The target is Protein S100-G from Xenopus: MANSPKSTLEKSIFDLVETYRKYAGDDCVLNQEELQKLAMKEFPTLCQSDEKEDIMKDVFAQMDMDGDNKVTFKEFALFYCYISISLAEMMCHCK

The starting nanobody, numbered sequentially along its chain: QVQLQESGGGLVQPGGSLRLSCAASGTSSGHKLHGWYRQAPGKERELVASIINGRFAMYAESVEGRFTISRDNVKNTLYLQMNSLKPEDTAMYYCRDFDTDSWGQGTQVTVSS

A model of the two together, with the target as the first chain:
Amino acid sequence: MANSPKSTLEKSIFDLVETYRKYAGDDCVLNQEELQKLAMKEFPTLCQSDEKEDIMKDVFAQMDMDGDNKVTFKEFALFYCYISISLAEMMCHCK
Amino acid sequence: QVQLQESGGGLVQPGGSLRLSCAASGTSSGHKLHGWYRQAPGKERELVASIINGRFAMYAESVEGRFTISRDNVKNTLYLQMNSLKPEDTAMYYCRDFDTDSWGQGTQVTVSS
Repeated sequence: MANSPKSTLEKSIFDLVETYRKYAGDDCVLNQEELQKLAMKEFPTLCQSDEKEDIMKDVFAQMDMDGDNKVTFKEFALFYCYISISLAEMMCHCK
Repeated sequence: QVQLQESGGGLVQPGGSLRLSCAASGTSSGHKLHGWYRQAPGKERELVASIINGRFAMYAESVEGRFTISRDNVKNTLYLQMNSLKPEDTAMYYCRDFDTDSWGQGTQVTVSS
């Protein structure tokens, strides 16, 4: 695996994957507690912290469509993309 | 094929409140991003609030602390509670379902003394 990203976007992707793996641990999936820890640490300014835990509990429940108490990188990445789309739309005033 | 219909706009005084509703009908995809945009005369349309999975809300700086987005998944309805309204909030407000890239026809909010 290459450890030296060559561009800002490659570094961003690498950092996203590495950050996810830090919280997911050995089985490479997030449980509810791990997702809450990730959200509290890595998204400190995106919502009020006193509500964030309950919000992420509900978000986890909707991501866990199979009811197996696990969220995959795919599901996490989609959530990350929705945050990114919202930020882009707010910053660019597109449409 | 999602059909969206906004309601709840009107004329209010500065400092007043309004609650906008956006009723959705039809089939949506598995993606769960919804938002409220506004467009003032002579300005570009801007996203003021979005909500992910019906719970994780994000707000434009200009409305943070004053507006609250929410969604009732049973009724398939998106809401925007607007408090402490200012004249600069005057605009046509639109809801959007990002999954189907669907828009409503808009509802006018006018804040004037």

Every structure here is computed, and every verdict on binding comes from a prediction of the interface rather than a measurement.

The first round, K32R+L33F in CDR1, ranks level with the parent sequence, which stays. K32 only grazes target Y82, whereas arginine lies against both Y82 and M65, and phenylalanine keeps L33's contacts with target Y82 and I85. The salt bridge from binder R96 to target E89 disappears, perhaps offsetting the added packing.

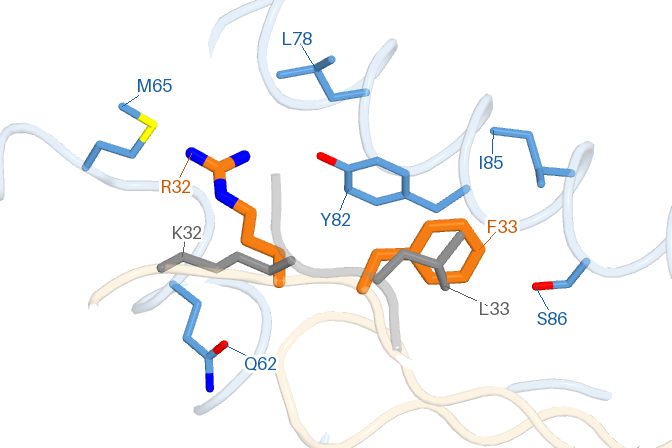
K32R+L33F near target M65, Y82 and I85, with old side chains gray, new ones orange and target residues blue. In every panel, a dashed line is a polar contact in that particular model; the text counts only contacts that most of the models share.

H34Y+I52L also leaves the ranking about where it was, and is not kept. Neither residue at CDR1 position 34 holds a steady contact. In CDR2, I52 sits against target F79, Y82 and I83, and leucine retains the aromatic partners but loses I83.

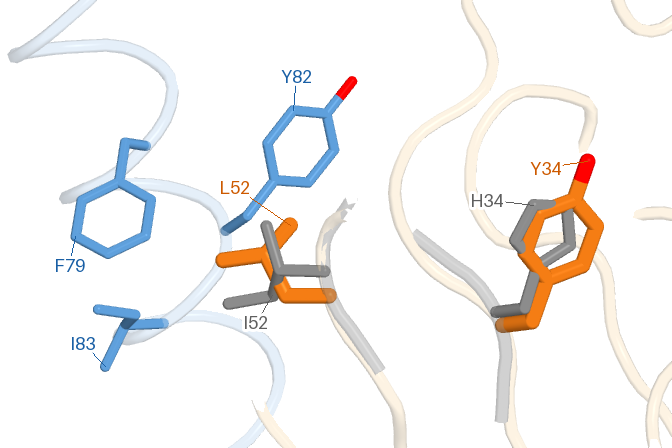
H34Y+I52L, with target F79, Y82 and I83.

K32L ranks worse. Lysine's light touch on target Y82 gives way to a complex the model cannot place reliably. So small a contact does not explain the loss, though a hydrophobic residue may be ill suited to this edge of the site.

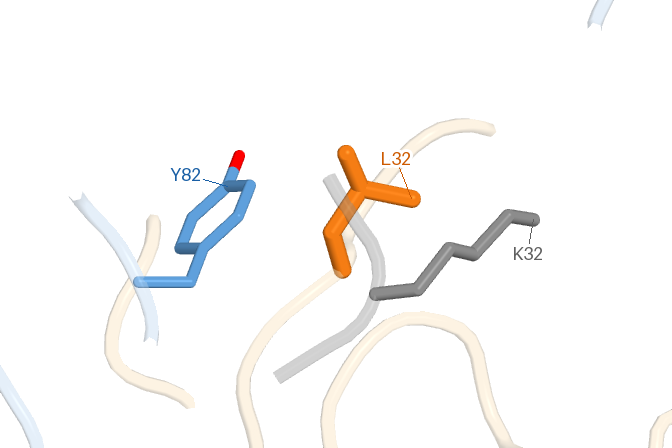
K32L beside target Y82.

M58I is favored by the calculation and becomes the parent sequence. This CDR2 side chain keeps target I83 and S86 and exchanges L87 for M90. Isoleucine is β-branched and less flexible than methionine, so it may fill this largely hydrophobic stretch of helix at a lower cost in conformational freedom.

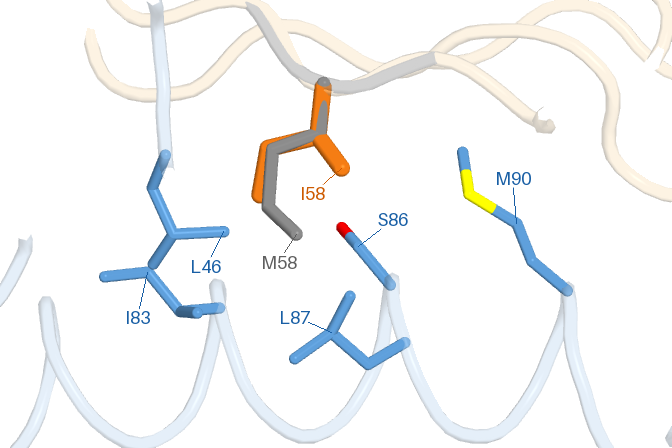
M58I among target I83, S86, L87 and M90.

S50D+I52L ranks far worse. In the parent sequence, S50 of CDR2 hydrogen-bonds to target S86 and I52 rests on F79, Y82 and I83; the variant has no dependable docking. Burying a carboxylate could be costly, but this round cannot separate the edits.

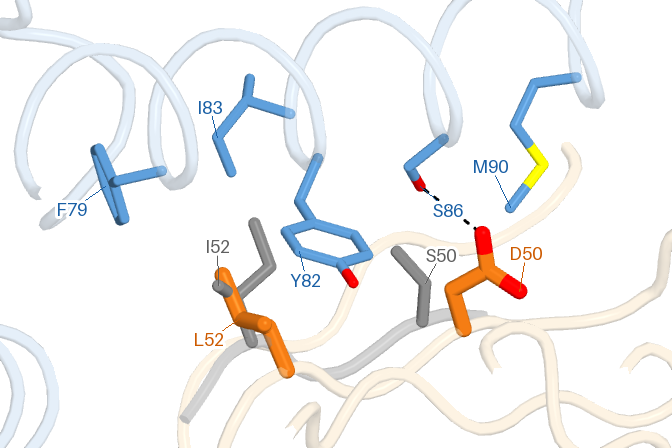
S50D+I52L facing target F79, Y82, I83 and S86.

The calculation disfavors R55I. This CDR2 arginine lies along target I55 and forms a salt bridge with target D58. Isoleucine contacts D58, V59 and Q62, and binder F56 gains target V59, but the extra packing apparently does not repay the lost charge pair.

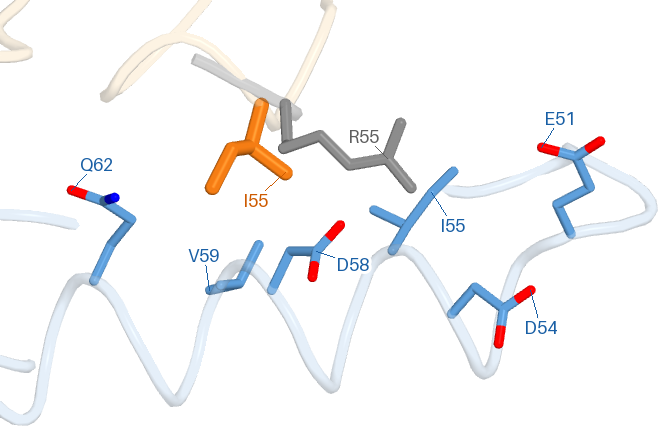
R55I near target I55, D58, V59 and Q62.

I52L alone ranks far worse, with no trustworthy pose to replace isoleucine's fit against target F79, Y82 and I83. This edit could therefore account for the S50D+I52L result without the aspartate. It was tolerated alongside H34Y, when the binder still had M58, so leucine's different branching seems to matter in some sequence contexts and not others.

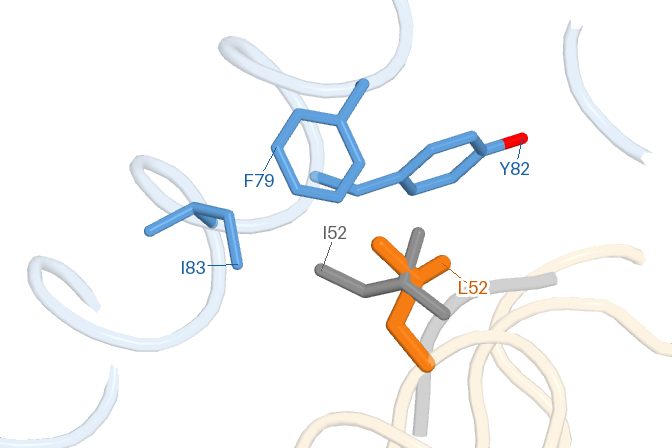
I52L against target F79, Y82 and I83.

With A57D+Y59L in CDR2, the design ranks worse. A57 only brushes target C47, while aspartate makes a salt bridge and a backbone hydrogen bond with target K52; position 59 stays marginal to target M90. Binder F56 gains target K52 but loses I83, and binder I58 picks up target L46. The new polar bonds may come at the price of shifting the loop's hydrophobic packing.

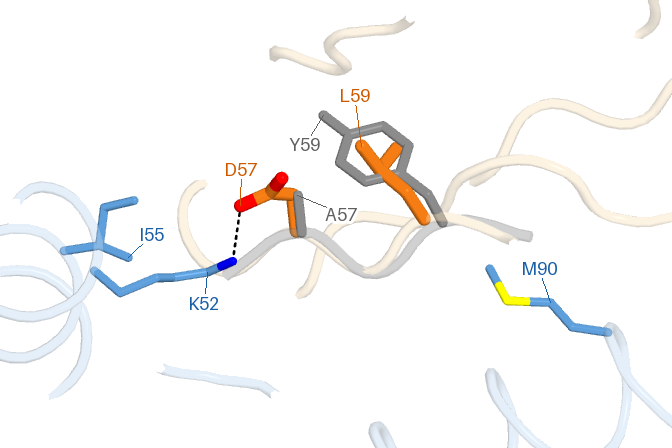
A57D+Y59L, with target K52, I55 and M90.

K32M+L33Q is strongly disfavored. In the parent sequence both residues lean on target Y82, with L33 also covering I85, and the variant cannot be docked with confidence. A polar glutamine on that hydrophobic patch is a plausible cause, though methionine may contribute.

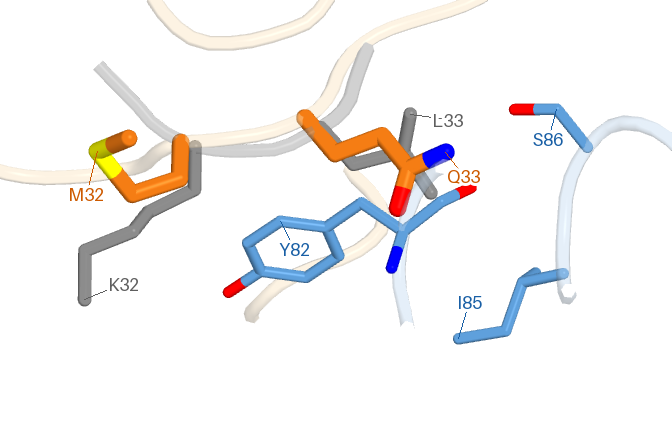
K32M+L33Q laid onto the parent sequence's pose, near target Y82, I85 and S86.

F56Y ranks far worse. This CDR2 phenylalanine occupies a pocket lined by target L46, C47, I55, M56, F79 and I83, and with tyrosine the placement becomes uncertain. The only addition is a hydroxyl, which would presumably be buried without a good partner.

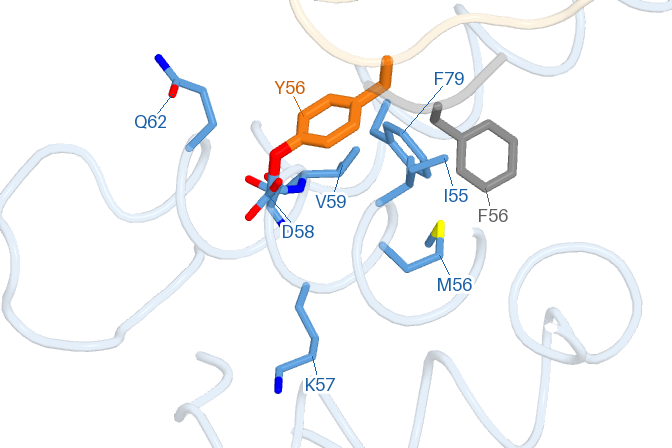
F56Y near target I55, M56, V59 and F79.

Next, I58L ranks worse. Leucine keeps target I83 and reaches L46, but gives up S86 and M90. Since isoleucine outranks both leucine and methionine, shape seems to count here beyond simple hydrophobicity.

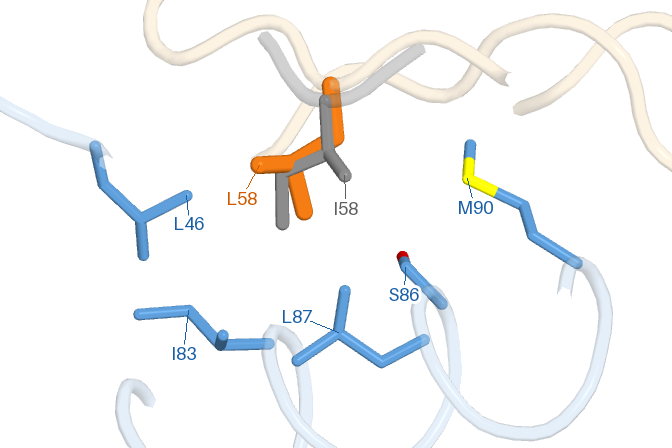
I58L among target L46, I83, S86 and M90.

F56L+Y59F is disfavored too. Leucine holds on to target L46, I55 and F79 but no longer reaches C47, M56 or I83, while position 59 still just skims target M90. An underfilled pocket is the likelier explanation, although the edits are not tested apart.

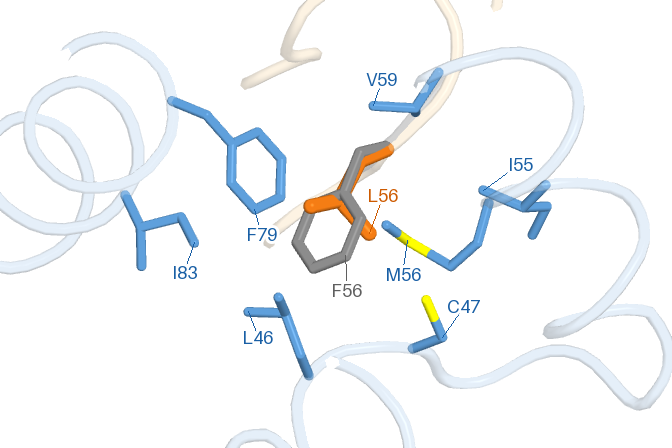
F56L from the F56L+Y59F pair, with target L46, C47, I55, M56, F79 and I83.

K32S ranks below the parent sequence. Lysine in this background rests on target Y82, which serine scarcely reaches. Serine is polar, so polarity alone is evidently not enough, and some contact with the ring may be needed.

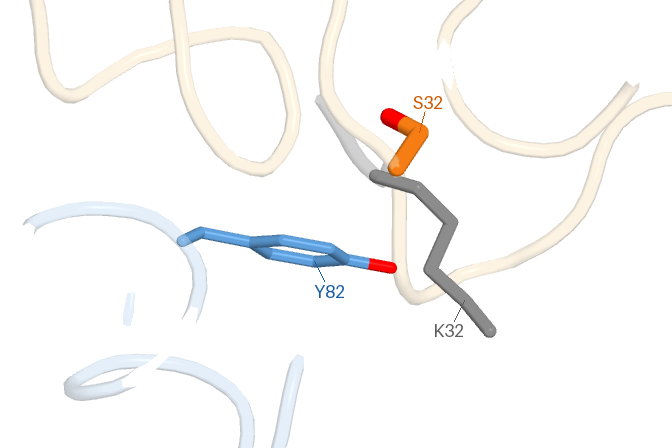
K32S next to target Y82.

F98L in CDR3 makes no clear difference and is not carried forward. Phenylalanine's packing on target I85 fades to glancing contacts with I85 and E89, while binder framework residue R45 gains a backbone hydrogen bond to target H93. These may balance, or the ring may contribute little.

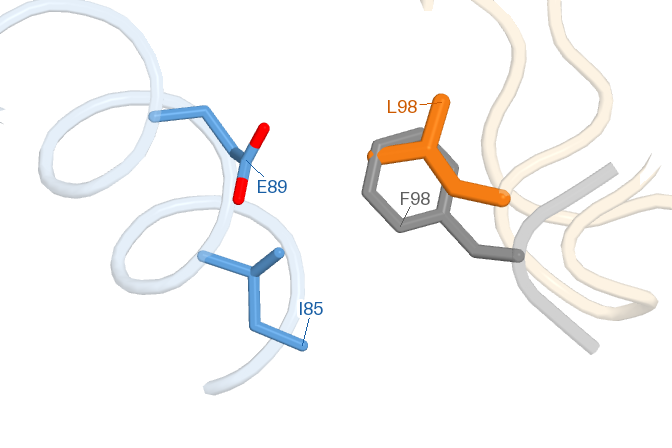
F98L near target I85 and E89.

The calculation strongly disfavors I52F+F56S, which yields no reliable complex. The pair puts a larger side chain against target F79, Y82 and I83 while removing the ring from the neighboring pocket. Crowding, an empty cavity or both could be responsible.

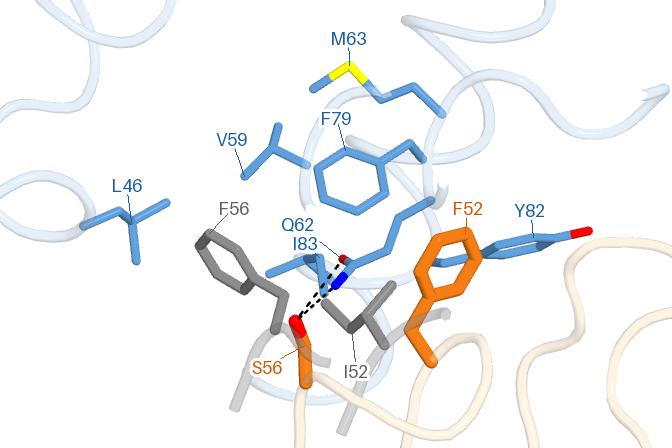
I52F+F56S, with target L46, V59, F79, Y82 and I83.

F56W ranks worse. The indole keeps target C47, I55, M56 and F79 and extends to A39, F43 and K52, but loses L46 and I83. It touches more of the target yet probably has to sit differently, suggesting that the pocket best matches phenylalanine.

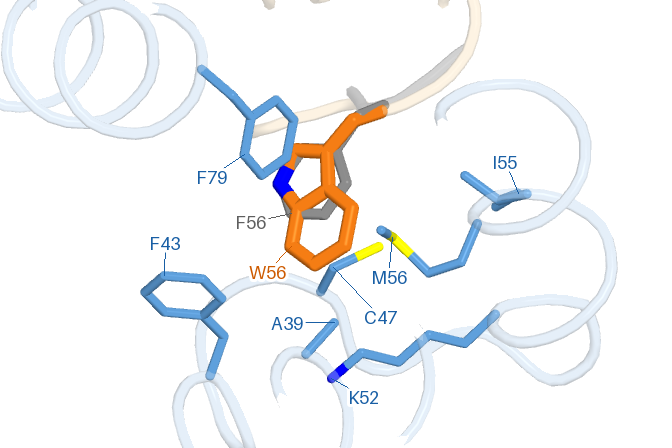
F56W among target A39, F43, C47, K52, I55, M56 and F79.

K32N+N53Y ranks better and becomes the parent sequence. Asparagine at 32 preserves the contact with target Y82. In CDR2, N53 only skirts target V59, Q62 and M63, whereas tyrosine settles against V59, Q62 and Y82, and binder F56 gains V59. A ring with a polar tip suits such a mixed surface, and the contacts point to the tyrosine, but neither edit is isolated.

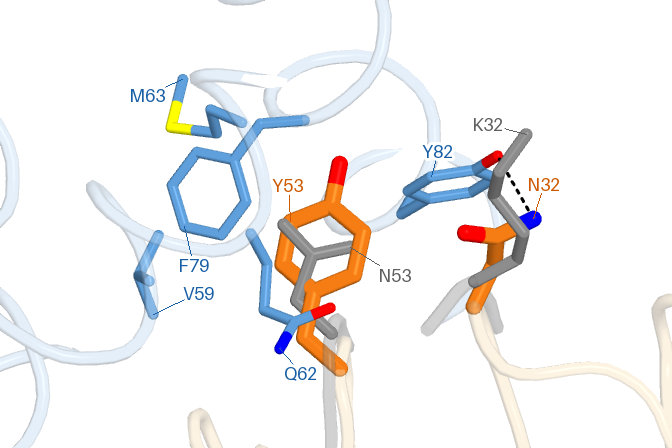
K32N+N53Y, with target V59, Q62, M63, F79 and Y82.

H34M is neither favored nor disfavored, and the parent sequence stands. Methionine, like histidine, makes no lasting contact with the target. Binder Y53 picks up target F79, without a clear effect on the ranking.

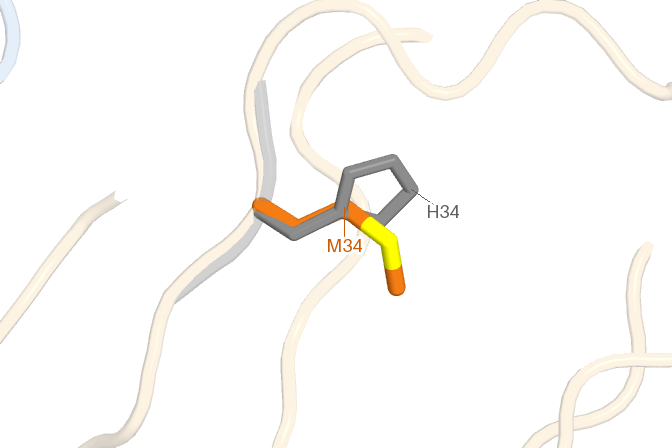
H34M, with no target residue close enough to draw.

S29F ranks about the same and is not kept. This CDR1 position has no steady target contact with either side chain, so the added ring apparently has nothing to bury itself against.

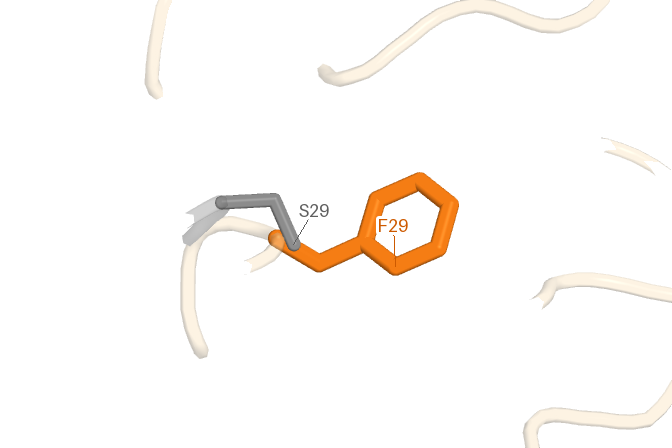
S29F, with no target residue within drawing range.

The best design overall is the starting nanobody with K32N+N53Y+M58I. It ranks far better than the start, and its predicted interface is moderately confident.

Its sequence is: QVQLQESGGGLVQPGGSLRLSCAASGTSSGHNLHGWYRQAPGKERELVASIIYGRFAIYAESVEGRFTISRDNVKNTLYLQMNSLKPEDTAMYYCRDFDTDSWGQGTQVTVSS

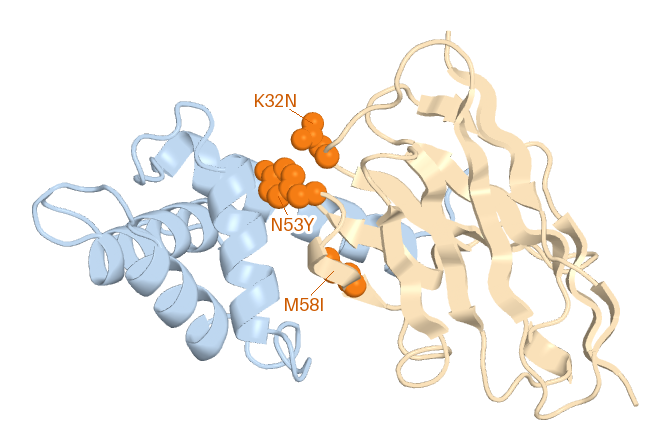
The whole final complex, with the target pale blue, the binder pale orange and side chains that differ from the start as orange spheres.

What the predictions favor against this target is closely fitted hydrophobic packing, mostly from CDR2. Binder position 56 wants phenylalanine in the pocket formed by target L46, C47, I55, M56, V59, F79 and I83; every smaller, larger or hydroxylated replacement tried, alone or paired, ranks lower. Isoleucine is preferred at 58, against target I83, S86 and M90, and is the safer choice at 52, against F79, Y82 and I83. Around target Y82, the favored binder combination is Y53, a hydrophobic residue at 33, and a polar residue at 32 long enough to reach the ring.

Polar contacts frame this core. Binder R55 is worth keeping for its salt bridge to target D58. Binder S50 bonds to target S86, and binder Y37 and R96 to target E89, while the framework's L47 covers target S86, E89 and M90 and its E44 and E46 meet H93; no round tests these individually. The substitutions tried at binder positions 29, 34 and 98 change little. The calculations argue against leucine at 32, 52 or 58, against polar groups in the position 56 pocket, and against trading a snug fit for new contacts nearby.